Student: The target is a DUF2922 domain-containing protein from Clostridium, possibly just one domain of it: MIEKSLVMSFANELDKKFTVTVKDIKENVEESTINSIMEYIIENDVFMTSGGSLVSKVSANIISKEVTNFEVK

The starting design is a 76-residue minibinder: MLYKKLKKKLKKDNYFDEFFESARKSGDIERIRRIKRIIYAILRNLQFHSPEIVKLIDEVFDEIEKEAEEEERASQ

A model of the two together, with the target as the first chain:
């Protein structure tokens, strides 16, 4: 079973990183869609970090986790 | 209380945790509504829609919004 998570990193007003993770990402998500979501997050000022509001995008990564289960009896 | 129920039903950590924490701390109904709209944009564009999860998220935000509205009225 493959589980995909999107990890979005932003910089705040003090140039410190703030990271937001979203699980259960669908297949073949486009980079432009990720960019648009990250811009939307910044524009709407939805996070109050200890370093202020988010002001820029730093990075985005998709992490894929493969789980293989074995029966142990 | 509904937030804890949502997390129990999902049985997953970090499933919008940062967004819910920001909404609970905000006290600003307009910011809470912006956070909700971003969650829906994520569900629509990055995830598949699950009617059950969407309904639970609606219920959590209804509770948060009601609490924020009561606080604003009390401060008039």
């Amino acid at each position: 079973m493959i589980e995909k998570s999107l990890v979005m990193s932003f910089a705040n007003e003090l140039d410190k990183k703030f990271t937001v993770t979203v699980k259960d990402i669908k297949e073949n998500v486009e980079e432009s869609t990720i960019n648009s979501i990250m811009e939307y997050i910044i524009e709407n000022d939805v996070f109050m970090t200890s370093g202020g509001s988010l002001v820029s995008k730093v990075s985005a990564n998709i992490i894929s986790k493969e789980v293989t289960n074995f029966e142990v009896k | 209380m509904l937030y804890k129920k949502l997390k129990k039903k999902l049985k997953k950590d970090n499933y919008f945790d940062e967004f819910f924490e920001s909404a609970r701390k905000s006290g600003d109904i307009e910011r809470i509504r912006r956070i909700k709209r971003i969650i829906y944009a994520i569900l629509r564009n990055l995830q598949f829609h699950s009617p059950e999860i969407v309904k639970l998220i609606d219920e959590v935000f209804d509770e948060i919004e009601k609490e924020a509205e009561e606080e604003e009225r009390a401060s008039q």

Where do they meet?

Tutor: The site takes in the target's L6 and F18 to K23 in strands, its helical T33, I37, Y40, I41 and N44, and its loop residues D24 to E27, V29 and D45 to M48. The binder faces it with helices 2 and 3 and neighbouring loops. Every structure here, and every gain, loss or neutral effect, is computed rather than measured. Each trial makes changes to the binder and is compared with the template, the best design so far.

Student: How would binding shift if the binder took on N14P and Q47P?

Tutor: It is predicted to weaken. In the template, N14 in helix 2 rests against target K23, while the loop residue Q47 touches target V22 and hydrogen bonds to the K23 backbone. The variant cannot be placed reliably, so its contacts are unknown. Proline restricts the backbone and lacks an amide hydrogen, which might disturb either spot.

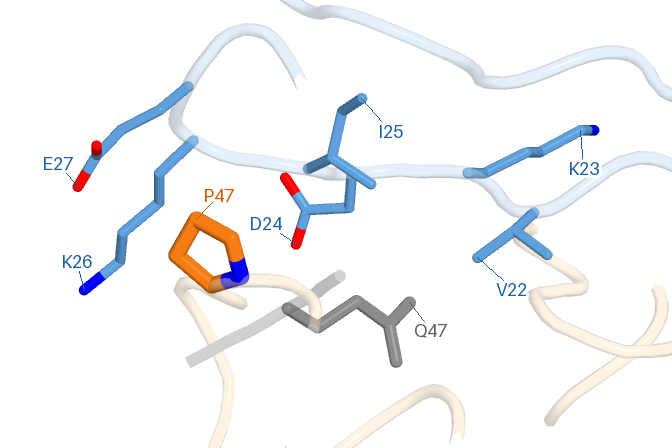
Q47P beside target V22 to E27, with the old side chain gray, the new one orange and target residues blue. In every panel, a dashed line is a polar contact in that particular model; the text follows the consensus of the predictions, so the two can differ.

Student: How would F19Y and I38Q change engagement with the target?

Tutor: Predicted engagement weakens greatly. F19 in helix 2 lies against target V20, I41 and F47, and I38 in helix 3 against target Y40, I41 and V46. There is no trustworthy model of the new complex. Both changes bring polar groups to a greasy surface, a plausible cause, though their effects cannot be separated.

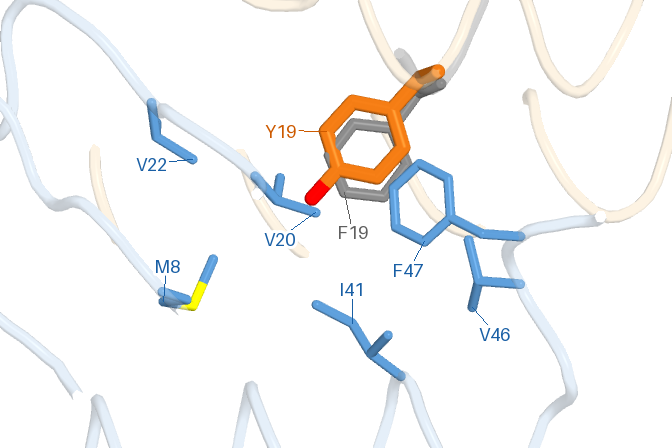
F19Y near target V20, I41, V46 and F47.

Student: If the template acquires R31I, R34T and A41W, which way does binding move?

Tutor: Probably nowhere; the prediction stays about flat. All three sit in helix 3. I31 gives up arginine's salt bridge and hydrogen bond to target D45. T34 loses a hydrogen bond to the backbone of target N44 but touches N44 and V46. W41 extends from target Y40 to S36 and I37. The added packing may offset the lost polar contacts.

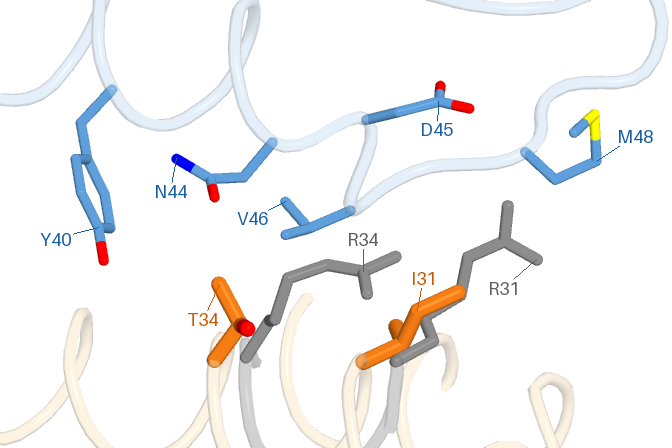
R34T and R31I near target N44, D45, V46 and M48.

Student: Do E18R and A41Q cost us anything?

Tutor: No, predicted binding holds, and the starting design remains the template. In helix 2, R18 keeps contact with target F47, exchanges target V20 for F18, and hydrogen bonds to the target's T19 backbone. Q41 only grazes target I37 and Y40, and binder Y15 loses its hold on target D24. The gains and losses seem to balance.

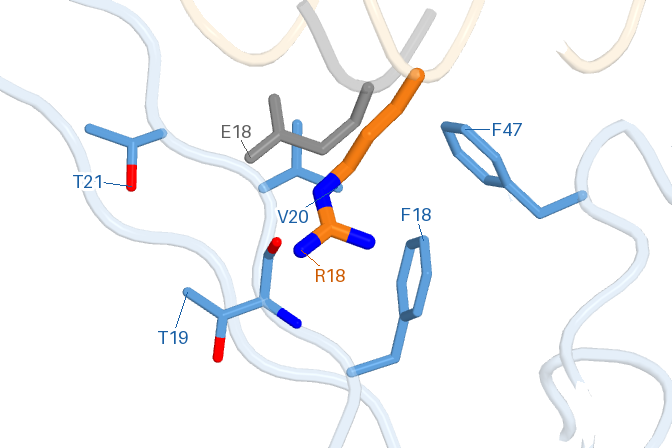
E18R near target F18 to T21 and F47.

Student: Weaker or stronger: the binder with F19L, N45D and L46I?

Tutor: Stronger, by prediction, and this becomes the template. At the end of helix 3, L46 touched target V29 and I37. I46 nestles among target L6, V22, I25 and I37, keeping the backbone hydrogen bond with target K26. L19 leaves target V20 and I41 for V46, retaining F47, and D45 touches target T33 as asparagine did. Isoleucine's fit in that hydrophobic cluster is an appealing explanation, but no change is isolated.

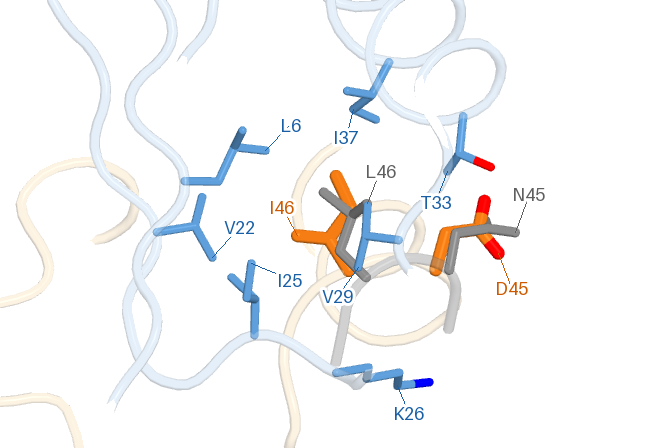
L46I and N45D near target L6, V22, I25, T33 and I37.

Student: What happens to binding if it takes on N14L and Y15E?

Tutor: It is expected to weaken sharply. N14 in this template hydrogen bonds to the backbone of target T19 and T21, which leucine's side chain cannot do; L14 touches target V22 instead. Y15 lay against target T21 and V22, whereas E15 keeps T21 and forms a salt bridge with target K23. Binder D13 also loses its bond to the K23 backbone. A new charge pair apparently cannot replace this grip on the strand.

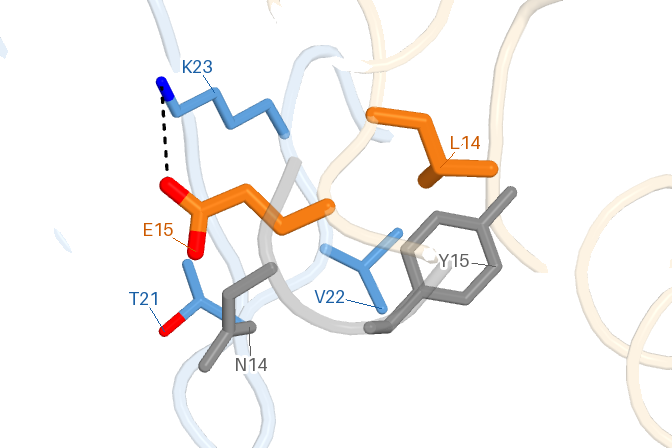
Y15E and N14L near target T21, V22 and K23, with the old binder laid onto the new pose.

Student: How would R31W, R44T and Q47R affect engagement?

Tutor: They weaken it in the model. W31 trades a hydrogen bond to the backbone of target D45 for contact with target V46. T44, in helix 3, keeps its backbone bond to target K26. R47 preserves glutamine's contacts and adds a salt bridge with target D24. The cost may lie in helix 2, where E18 loses target F18 and F47, and S22 loses its bond to the target's V46 backbone.

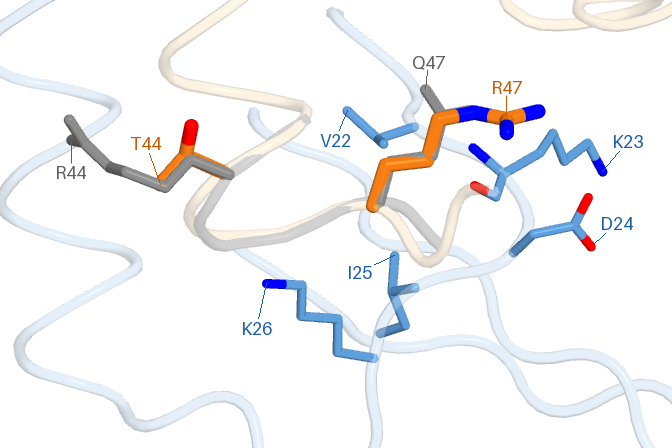
Q47R and R44T near target V22 to K26.

Student: Suppose the template acquires K12G, I42H and L43F. Which direction then?

Tutor: Steeply downward, the prediction says. Loop position 12 only brushes target K23 either way. In helix 3, H42 keeps target I37 but loses V22, and F43 loses the backbone bond to target K26. Binder I46 also slips off target L6 and I25. Polar histidine may suit this hydrophobic patch poorly, though the other changes could contribute.

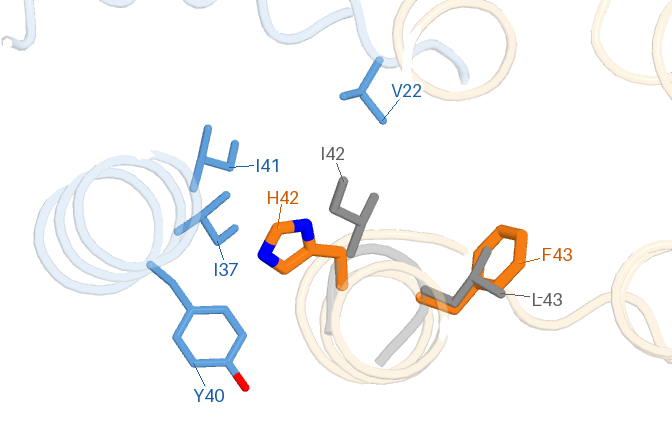
I42H and L43F near target V22, I37, Y40 and I41.

Student: Is there any cost to D13L, L19E and R34K?

Tutor: Yes, much of the predicted binding is lost. In the loop, L13 gives up aspartate's hydrogen bond to the backbone of target K23. E19 keeps target F47 but loses V46, placing a charge by a nonpolar surface. K34 still touches target N44 without bonding to its backbone. Any of these could matter.

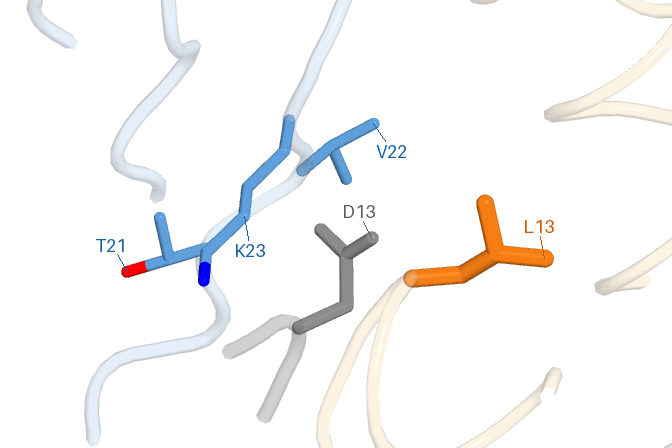
D13L near target T21, V22 and K23.

Student: Weaker or stronger with K25R and F48G?

Tutor: Neither, as computed. R25 in helix 2 leans on target M48 just as lysine did. In the loop, F48 touched target K26 and made a backbone hydrogen bond with target D24; G48 merely skims K26. The contacts do not explain why that loss is tolerated.

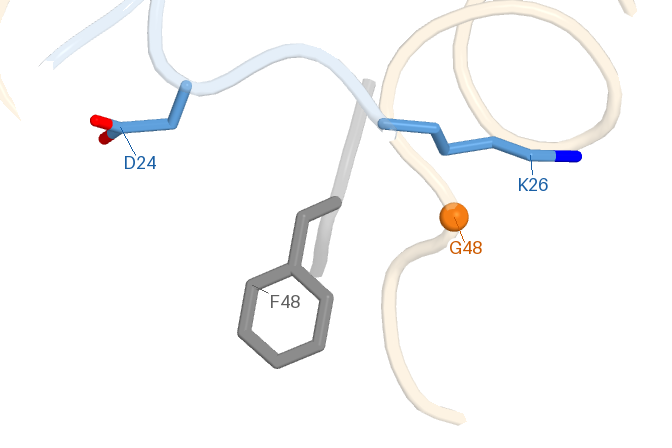
F48G near target D24 and K26.

Student: How would binding shift with Y15W and L19R?

Tutor: It would likely weaken, by the model's estimate. W15 moves from target T21 and V22 to V20 and F47. R19 keeps F47 but swaps packing against target V46 for a hydrogen bond to its backbone. Meanwhile binder D13 and N14 lose their bonds to target K23 and T19, suggesting that the larger side chains unsettle the fit along the strand.

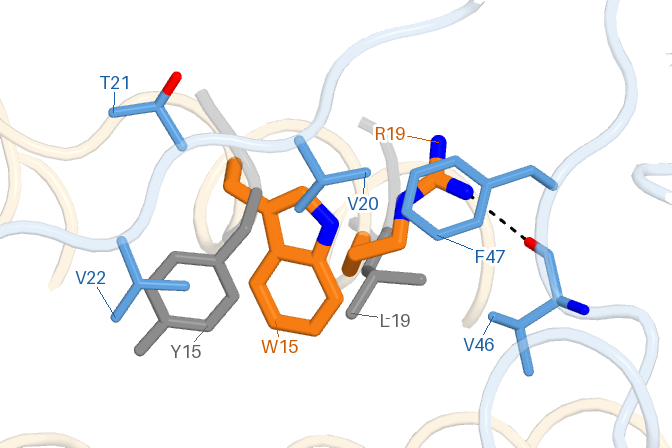
Y15W and L19R near target V20 to V22, V46 and F47.

Student: What would K12F and L19I do to engagement?

Tutor: Predicted engagement weakens. F12 finds no lasting contact, where lysine at least brushed target K23. I19 retains target F47 but loses V46, and binder D13 lets go of target K23. Hydrophobicity alone may not suffice at position 19: isoleucine branches closer to the backbone than leucine. K12F could also be responsible.

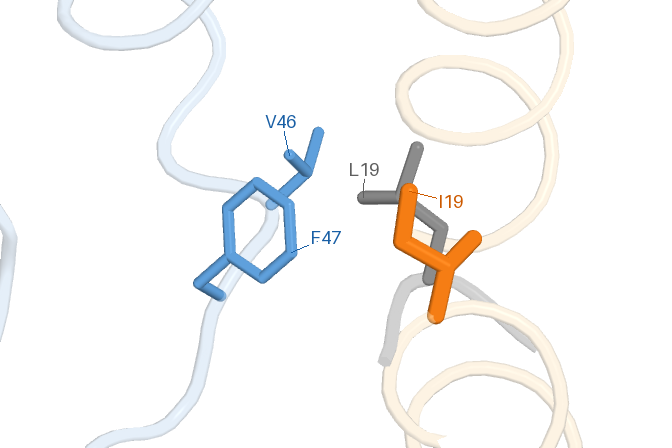
L19I near target V46 and F47.

Student: If the template acquires E18L, R31Y and R44Q, where does binding go?

Tutor: It stays about level in the prediction. L18 keeps target F47 and loses target F18. Y31 hydrogen bonds to the backbone of target V46 instead of D45, and lies against target V46 and M48. Q44 retains the bond to target K26, which uses the binder's backbone and so presumably depends little on the side chain.

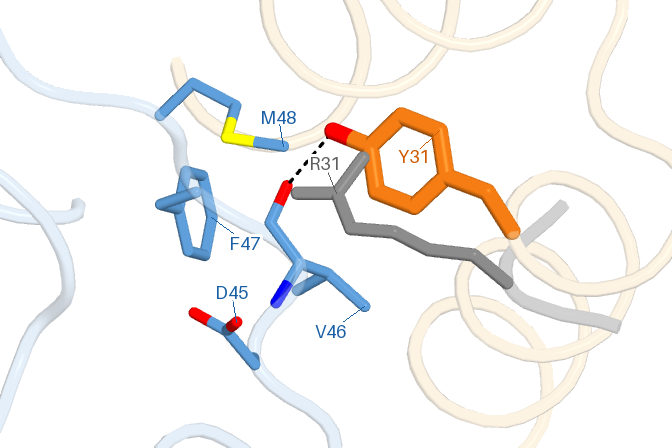
R31Y near target D45 to M48.

Student: Do we pay anything for A41L and I46V?

Tutor: No, modelled binding holds. L41 touches target Y40, as alanine did. The smaller V46 keeps target I25 and the backbone bond with target K26, but loses target L6, V22 and I37. Binder R34 and R37 gain contacts with target Y40, perhaps compensating. This cautions against crediting the earlier gain to isoleucine's reach alone.

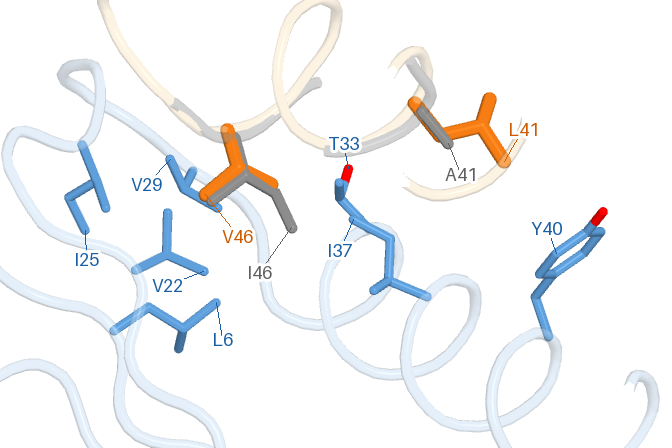
I46V and A41L near target L6, V22, I25, I37 and Y40.

Student: Weaker or stronger with R37N and I42L?

Tutor: Neither, in the prediction. Position 37 in helix 3 hardly reaches target Y40 with either side chain. L42 keeps target I37 and loses V22, as histidine did in a trial that fared far worse. That hints that staying nonpolar matters more here than touching V22, though the accompanying changes differ.

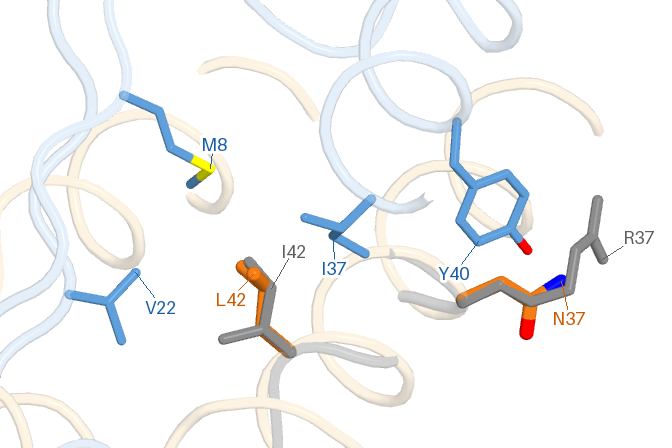
I42L and R37N near target M8, V22, I37 and Y40.

Student: How would binding respond to E18Y, R34Y and D45M?

Tutor: It is predicted to weaken greatly. Y18 keeps target F18 and F47, while Y34 touches target N44 but loses the hydrogen bond. M45 spreads from target T33 to L6, V29 and I37, and makes a backbone bond with target K26. Yet binder N14 loses its bonds to target T19 and T21, and binder A41 leaves target Y40. The added bulk may gain local packing at the expense of the overall fit.

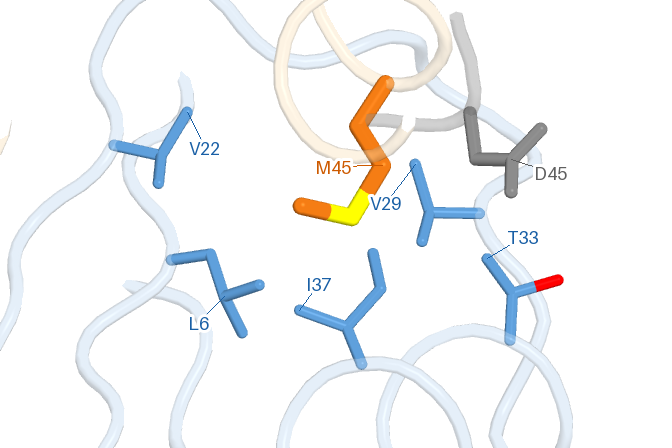
D45M near target L6, V22, V29, T33 and I37.

Student: How would D13S and I38V change engagement?

Tutor: Predicted engagement strengthens, so both are carried forward. S13 keeps the hydrogen bond to the backbone of target K23, with less packing there. V38 stays against target Y40, N44 and V46 but no longer reaches I41. Binder F48 gains packing against target D24, while binder N14 loses its bond to target T19. Smaller side chains may let the binder settle more comfortably, but the contacts offer no clear explanation.

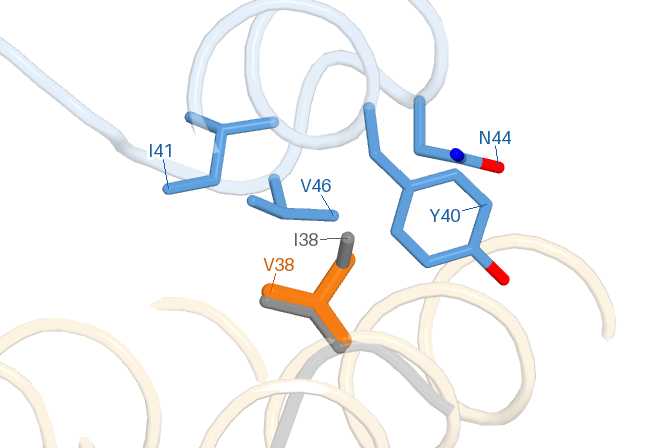
I38V near target Y40, I41, N44 and V46.

Student: Which design is best overall?

Tutor: That one, carrying D13S, F19L, I38V, N45D and L46I. Its modelled interface is confident, and it is predicted to bind far better than the start: MLYKKLKKKLKKSNYFDELFESARKSGDIERIRRIKRVIYAILRDIQFHSPEIVKLIDEVFDEIEKEAEEEERASQ

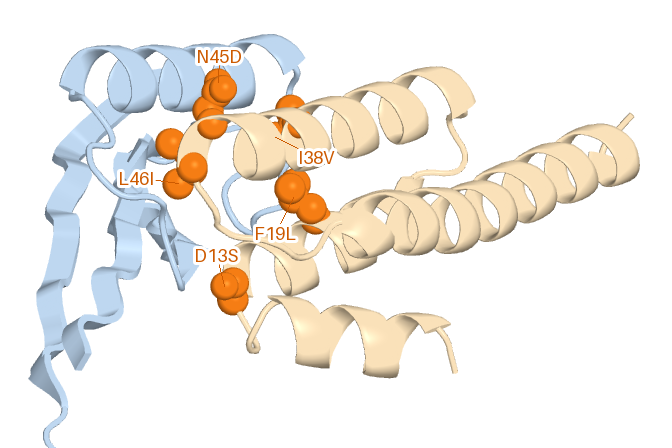
The whole final complex, with the target pale blue, the binder pale orange and side chains that differ from the start as orange spheres.

Student: So what does this target want from a binder?

Tutor: The predictions favor moderately sized nonpolar side chains on its greasy patches: leucine at binder position 19 against target V46 and F47, valine at 38 by target Y40 and V46, isoleucine or leucine at 42, and isoleucine or valine at 46 by target I25.

They also favor hydrogen bonds to the target's backbone: a small polar residue at binder position 13 and glutamine at 47 for target K23, asparagine at 14 with Y15 beside it for target T21, S22 for target V46, and the binder's main chain around 46 for target K26. Binder positions 25, 37, 41 and 48 look more forgiving.

Since changes came in groups, the warnings are inferences. The predictions discourage polar or charged side chains at binder positions 19, 38 and 42, proline at 14 or 47, and extra bulk or salt bridges gained at the expense of the backbone hydrogen bonds.